The target was ATP synthase subunit delta from Flavobacteriaceae.

Target sequence: MSGTRAAIRYAKAILSVAEDNKTSAKIQQDMNQIANAIASNPALNEVLKSPVVKLSEKTTVLGKLFSKMNPEVTSLFNVLALNKRVDLLEQIALQFNRLYDELNNKEQATVTTAVPMTEALEEKVMAKLKTLSSKEVTLTKIVDETILGGFILRVGDQQYNASVSNQLNEIKNKFITN

Starting minibinder sequence: MTFEQRVLYAGIRSIKENLRLNEESPKDEKAQFMYAARAIRTHWFLMQFVKDNGVDPQVFHDIMLEGE

A model of the two together, with the target as the first chain:
């Protein structure tokens, strides 16, 4: 519980620094890499959480594994090491990504189509997307032949299902061309 | 002691003081946030200072670890 609050605090702190430097998008990419590396490497997680691993060893490991990080992230590593809170690094990265999305008013959206989208279909999807969300959206495109035609659009908690498999009462879906 | 070393000592002292205040202010979330952000921002600035002035990064590292 208190570790989570501390992780949020450090995530806010580095996000503030990144916003001041106009580098928050770059730092978000670094945070994704950090979270993924820790999640996929139990040995790294053990080192970071260990109370018996020396500070110099923790900083050496971070420097070797994350040598290409932006300077703000390197500063975070060193500040956490001095404060003996390197154990929070994974949670800080996860909280940073959550706060970054909130700050930038972005939502995740997926569009599922039976075949790869054409430019014409993409324009229709983007127009519908604007009616579902006032936020800027990151769109992930999924091809799933099982929907038979049309598209399914998910934005946050909302879904708009214009697939053939879902529209049993009306045969007006002109998106089935194969 | 060189001018650059004096800047490093002053900046590192500020980092360590802000980190101490961060740990000693458990009920003041705004203050804790401010201290943490200041510590990170100051460290970031010192890294740029080291790079811009041709200071050996090992000197910065060694001063950071003094008294640890």
């Amino acid at each position: 519980m208190s570790g989570t609050r501390a992780a949020i605090r450090y995530a806010k702190a580095i996000l503030s620094v990144a916003e001041d430097n106009k580098t928050s998008a770059k730092i978000q990419q670094d945070m994704n890499q950090i979270a993924n590396a820790i999640a996929s490497n139990p040995a790294l997680n053990e080192v970071l959480k260990s109370p018996v691993v020396k500070l110099s060893e923790k900083t050496t490991v971070l420097g070797k594994l994350f040598s290409k990080m932006n300077p703000e992230v390197t500063s975070l590593f060193n500040v956490l090491a001095l404060n003996k809170r390197v154990d929070l690094l994974e949670q800080i990265a996860l909280q940073f990504n959550r706060l970054y999305d909130e700050l930038n008013n972005k939502e995740q959206a997926t569009v599922t189509t039976a075949v790869p989208m054409t430019e014409a279909l993409e324009e229709k999807v983007m127009a519908k997307l604007k009616t579902l969300s006032s936020k800027e959206v990151t769109l992930t495109k999924i091809v799933d032949e099982t929907i038979l035609g049309g598209f399914i659009l998910r934005v946050g908690d909302q879904q708009y299902n214009a697939s053939v498999s879902n529209q049993l009462n009306e045969i007006k879906n002109k998106f089935i061309t194969n | 002691m060189t001018f650059e070393q004096r800047v490093l000592y002053a900046g590192i002292r500020s980092i360590k003081e802000n980190l101490r205040l961060n740990e000693e202010s458990p009920k003041d979330e705004k203050a804790q946030f401010m201290y943490a952000a200041r510590a990170i921002r100051t460290h970031w600035f010192l890294m740029q200072f080291v790079k811009d002035n041709g200071v050996d990064p090992q000197v910065f590292h060694d001063i950071m670890l003094e008294g640890e």

All structures and binding changes described here were predicted computationally, not measured.

## Trial 1: L65I/E68I

The L65I/E68I form was predicted to perform on a par with the starting design, which remained the baseline. At binder position 65, in helix 3, neither leucine nor isoleucine made lasting contact with the target. At loop position 68, isoleucine rested against target L82, which glutamate had only grazed, but this brought no evident benefit.

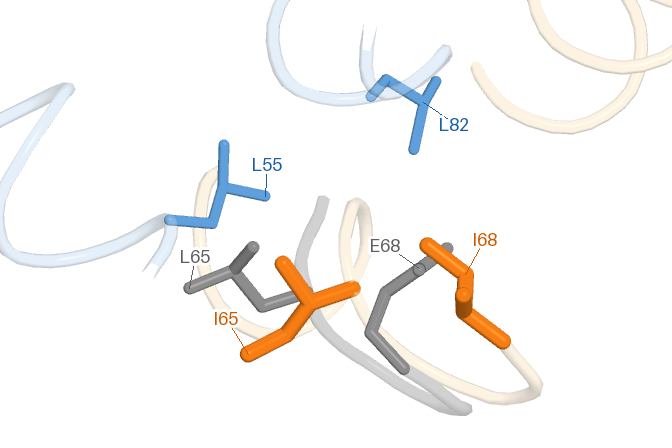
L65I/E68I beside target L55 and L82, with old side chains in gray, new ones in orange and target residues in blue. Only one of the repeated predictions is pictured each time, with dashes for its possible hydrogen bonds; the description keeps to bonds found in a majority of the models.

## Trial 2: W44Y

With W44Y, the binder's modelled hold on the target was essentially unchanged, and the baseline was kept. In helix 2, tyrosine preserved the contacts with target P71 and E72 and the backbone hydrogen bond to S75, but no longer reached N21. Binder N22 also settled against target R9. The larger tryptophan ring therefore seemed dispensable.

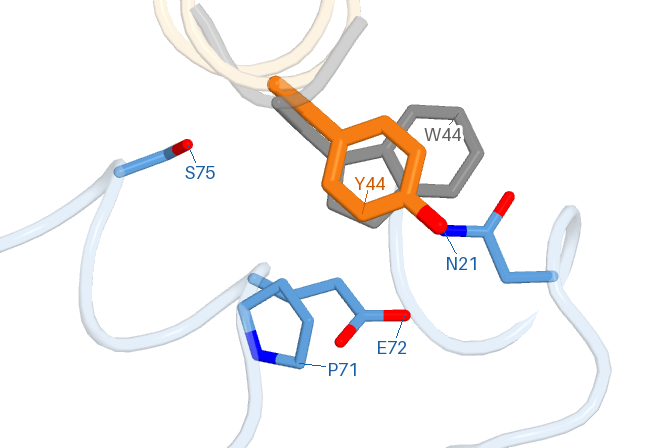
W44Y with target N21, P71, E72 and S75.

## Trial 3: Q32A/I40Y

The Q32A/I40Y variant, modelled in complex with the target, was seemingly a far weaker binder than the baseline and was set aside. In helix 2, A32 still touched target R9 but lacked glutamine's hydrogen bond to it. Binder I40 had sat among the nonpolar target residues A13, I14, V17 and V79. Tyrosine gave up V79, reached S75 and L76, and hydrogen-bonded to the E72 backbone. Binder F33 and A37 lost contact with target A13, suggesting that the bulky ring unseated the helix, although either mutation could have been responsible.

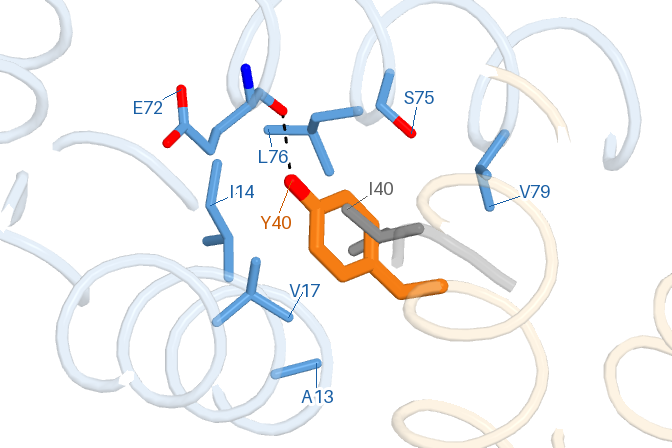
I40Y among target A13, I14, V17, E72, S75, L76 and V79.

## Trial 4: E29R/I40M

There was reason to expect that E29R/I40M would make binding much weaker, so the baseline stood. Binder E29, in helix 2, had formed a salt bridge with target R5, whereas arginine placed a like charge beside it. Binder M40 gained target Y10 and L76 but lost V17. Charge repulsion and methionine's greater flexibility were both plausible costs, which this trial could not separate.

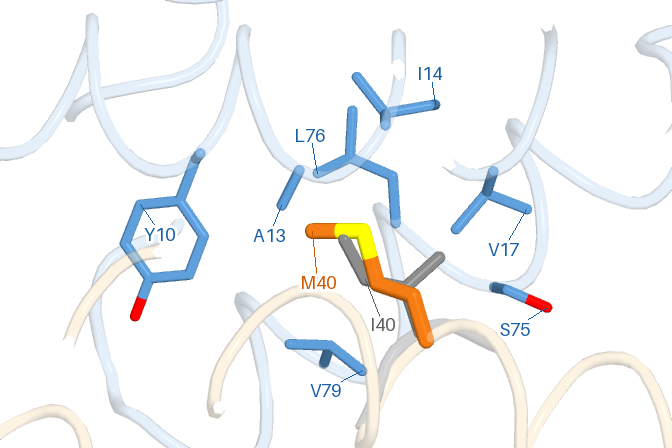
I40M among target Y10, A13, I14, V17, L76 and V79.

## Trial 5: N22W

If tested, N22W would be expected to come out ahead of the baseline. In helix 1, asparagine had only skimmed target R9, Y10 and N83, while tryptophan lay against A6 and Y10, probably burying more nonpolar surface. Binder P26 also gained a backbone hydrogen bond to target R9, and binder E29 gained contact with R9 and a salt bridge to target K12. This variant became the baseline.

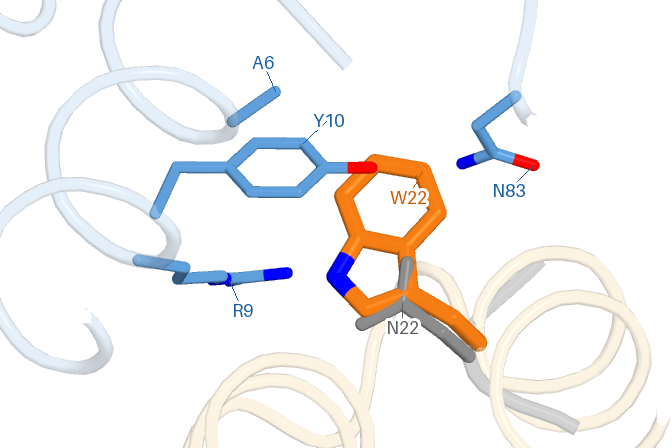
N22W with target A6, R9, Y10 and N83.

## Trial 6: A36K

When A36K was applied to the baseline, predicted binding went down sharply, and the mutation was discarded. In helix 2, alanine had fitted against target Y10, and lysine touched both Y10 and R9. Several neighbouring interactions disappeared: binder W22 with target A6, binder P26 with target R9, and the salt bridge from binder E29 to target K12, which shifted to R9. A long, positive side chain apparently suited neither the space nor the basic surroundings.

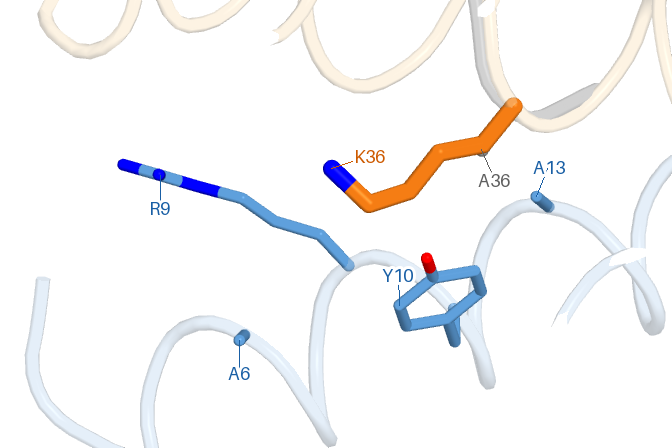
A36K with target A6, R9, Y10 and A13.

## Trial 7: W22R/R41I

Against the target, the W22R/R41I form was computed to perform far worse than the baseline and was not retained. Binder R22 kept contact with target Y10 but lost A6 and brought positive charge close to R9. In helix 2, I41 still met target V17 but could not replace arginine's salt bridge to D20. Both changes looked electrostatically unfavorable, though their shares of the loss were unresolved.

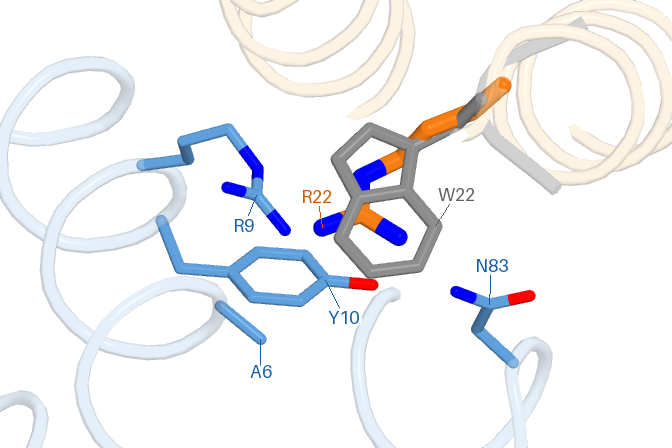
W22R with target A6, R9, Y10 and N83.

## Trial 8: E29D

With E29D, the binder's predicted hold loosened greatly relative to the baseline, so glutamate stayed. It had contacted target R9 and paired with K12, whereas aspartate maintained no contact with the target. Nearby interactions also rearranged, with binder W22 leaving target A6 and binder F33 leaving target A13. Because aspartate carries the same charge but is one methylene shorter, reach appeared to matter here.

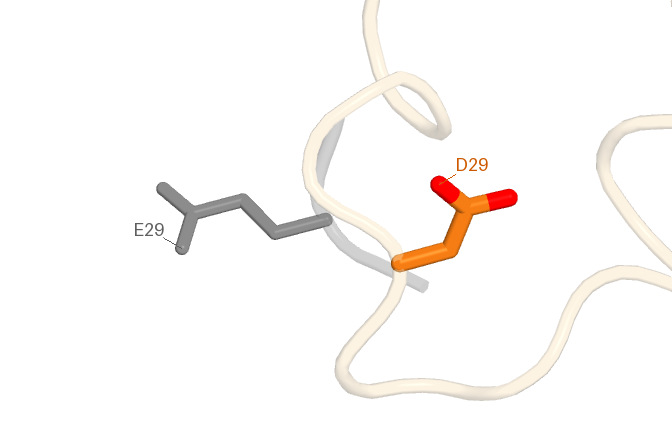
E29D, with the old binder overlaid on the new pose and no target residue near enough to be drawn.

## Trial 9: E23S/F33Y

Modelled with the target, the E23S/F33Y variant seemed about as good a binder as the baseline, which was kept. In helix 1, the shorter S23 largely withdrew from target N83. In helix 2, Y33 retained phenylalanine's contacts with target K12, A13 and S16 and added a hydrogen bond to S16. Elsewhere, binder M64 lost target L82. These changes may have been minor or may have offset one another.

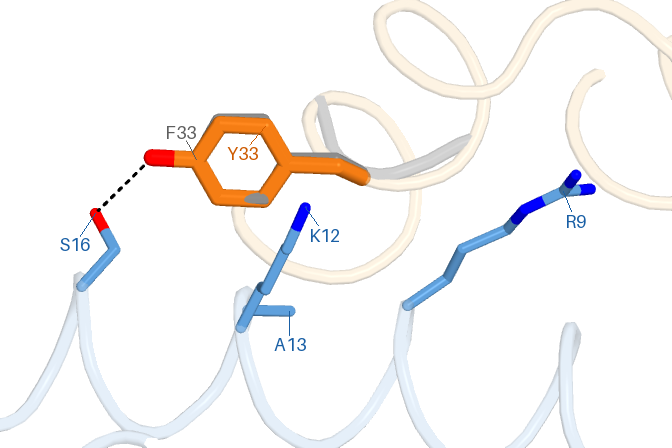
F33Y with target R9, K12, A13 and S16.

## Trial 10: Q32L/M47Q

Q32L/M47Q was expected to make binding far weaker than in the baseline and was not carried forward. Like alanine earlier, binder L32 touched target R9 without hydrogen-bonding to it. In helix 2, M47 had lain against target P71 and T74. Glutamine kept T74 and formed hydrogen bonds to S75 and the P71 backbone, which may not have repaid the cost of shedding water. The salt bridge from binder E29 again moved from target K12 to R9. Neither mutation's effect was isolated.

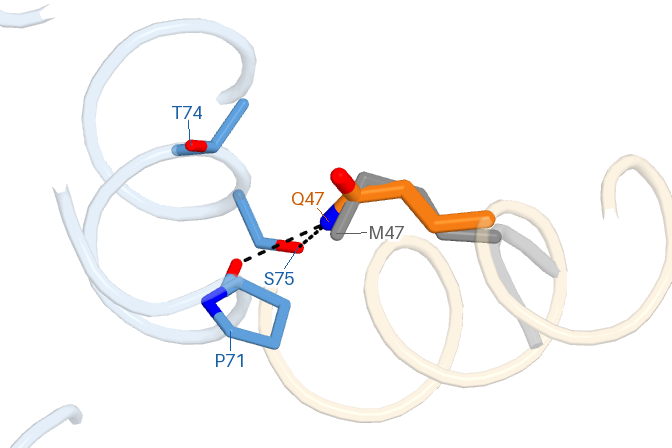
M47Q with target P71, T74 and S75.

## Trial 11: E29Y/A39L

In a test, E29Y/A39L would be expected to fall far behind the baseline, which therefore stood. Binder Y29 lay against target R5 and R9 but had no charge to pair with K12. In helix 2, L39 contacted target V79 as alanine had, while binder L19 lost that contact, perhaps through crowding. The missing salt bridge, the added bulk or both could have explained the drop.

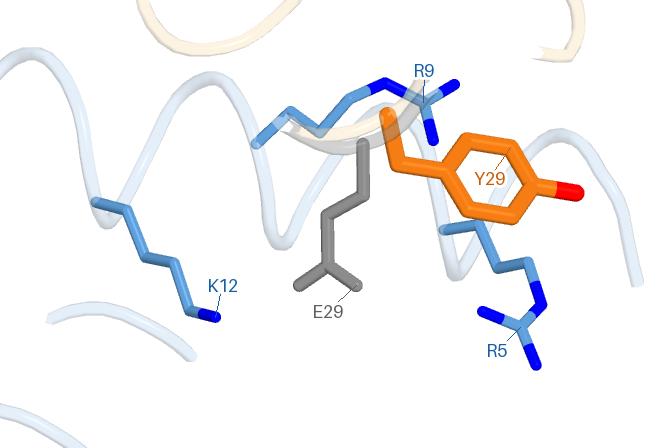
E29Y with target R5, R9 and K12.

## Trial 12: E23Q/E68I

When E23Q/E68I was applied, computed binding stayed roughly flat, and the baseline was unchanged. Binder Q23 hydrogen-bonded to target N83, which glutamate had simply touched in the baseline. Binder I68 only brushed target L82, where glutamate had made fuller contact, and binder K16 lost L82. Neither negative charge appeared essential in this background.

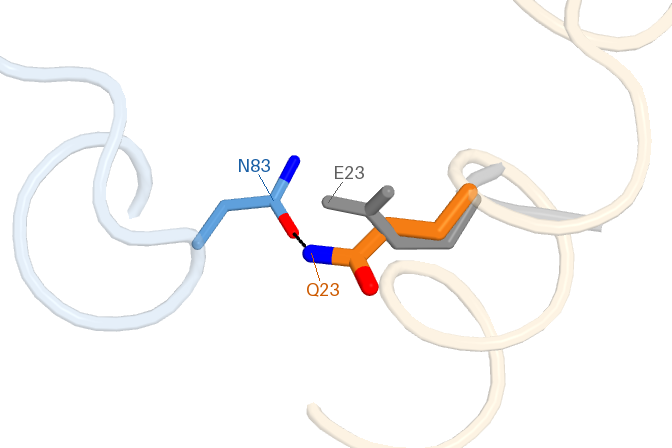
E23Q beside target N83.

## Trial 13: W22F/L65F

The W22F/L65F form was predicted to perform better than the baseline and replaced it. Binder F22 kept an aromatic ring on target Y10, exchanging A6 for M1 and R9. Binder F65 reached target L55, S56, T59, A81 and L82, a surface that neither leucine nor isoleucine had steadily engaged, and binder H61 gained target S56. The broader involvement of helix 3 was a plausible explanation, but the gain could be assigned only to the pair.

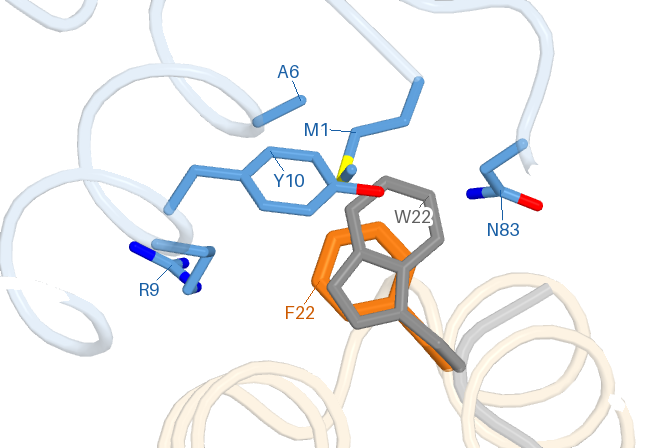
W22F with target M1, A6, R9, Y10 and N83.

## Trial 14: F33V/W44M

With F33V/W44M, the binder's modelled hold on the target tightened, and both mutations joined the baseline. Binder V33 kept target K12 and A13 and traded S16 for R9. Binder M44 lost target N21 but retained P71, E72 and the backbone hydrogen bond to S75. These local contacts did not explain the gain. Farther away, binder E68 met target K54 and hydrogen-bonded to the S56 backbone, so the smaller side chains may have let the binder seat differently.

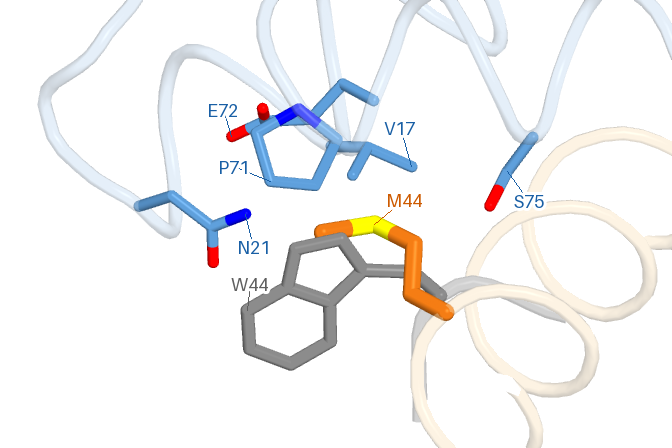
W44M with target V17, N21, P71, E72 and S75.

## Trial 15: P26Q

The P26Q variant, modelled in the complex, was seemingly no different as a binder, and the baseline was kept. At this loop position, proline had made backbone hydrogen bonds to target R5 and R9. Glutamine kept the first, lost the second and touched target M1, apparently an even exchange.

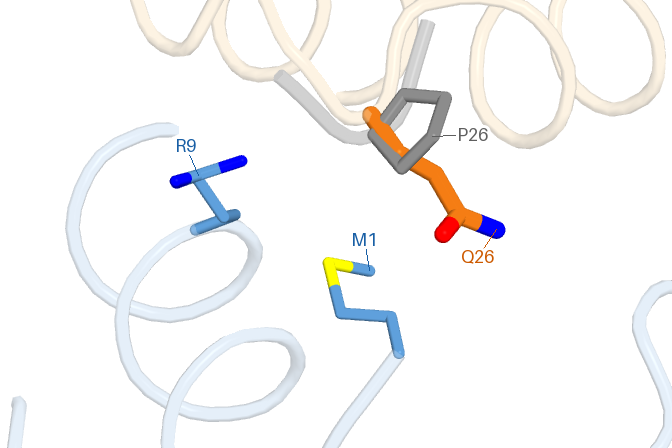
P26Q with target M1 and R9.

## Final design and target preferences

The best design came from trial 14 and carried N22F/F33V/W44M/L65F relative to the start. It was predicted to bind far better than the starting design, and its interface was modelled with confidence.

Final sequence: MTFEQRVLYAGIRSIKENLRLFEESPKDEKAQVMYAARAIRTHMFLMQFVKDNGVDPQVFHDIMFEGE

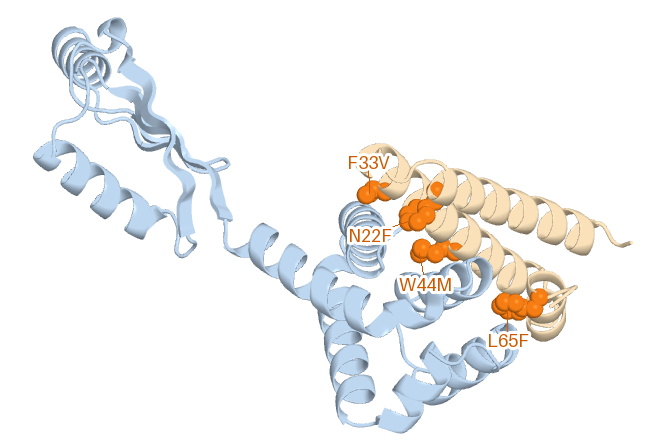
The final complex, with the target in pale blue, the binder in pale orange and side chains differing from the start as orange spheres.

The predictions favored a binder with helix 2 at the center of the interface. There, binder I40 met target A13, I14 and V17, binder M47 covered target P71 and T74, and the small A36 and A39 faced target Y10 and V79. Polar contacts completed this core: binder E29 paired with target K12, binder Q32 hydrogen-bonded to target R9, and binder R41 paired with target D20. On the flanks, the favored designs had an aromatic ring at position 22 against target Y10 and phenylalanine at 65 against target L55, A81 and L82. Positions 33 and 44 needed no ring, with valine and methionine favored as a pair, while 23, 26 and 68 tolerated the substitutions tried.

The clearest changes to avoid, by prediction, were shortening the glutamate at 29 and placing lysine at 36. Paired mutations argued less directly against positive charge at 22 or 29, tyrosine at 29, extra bulk at 39, tyrosine or methionine at 40, glutamine at 47, and loss of the polar interactions at 32 and 41.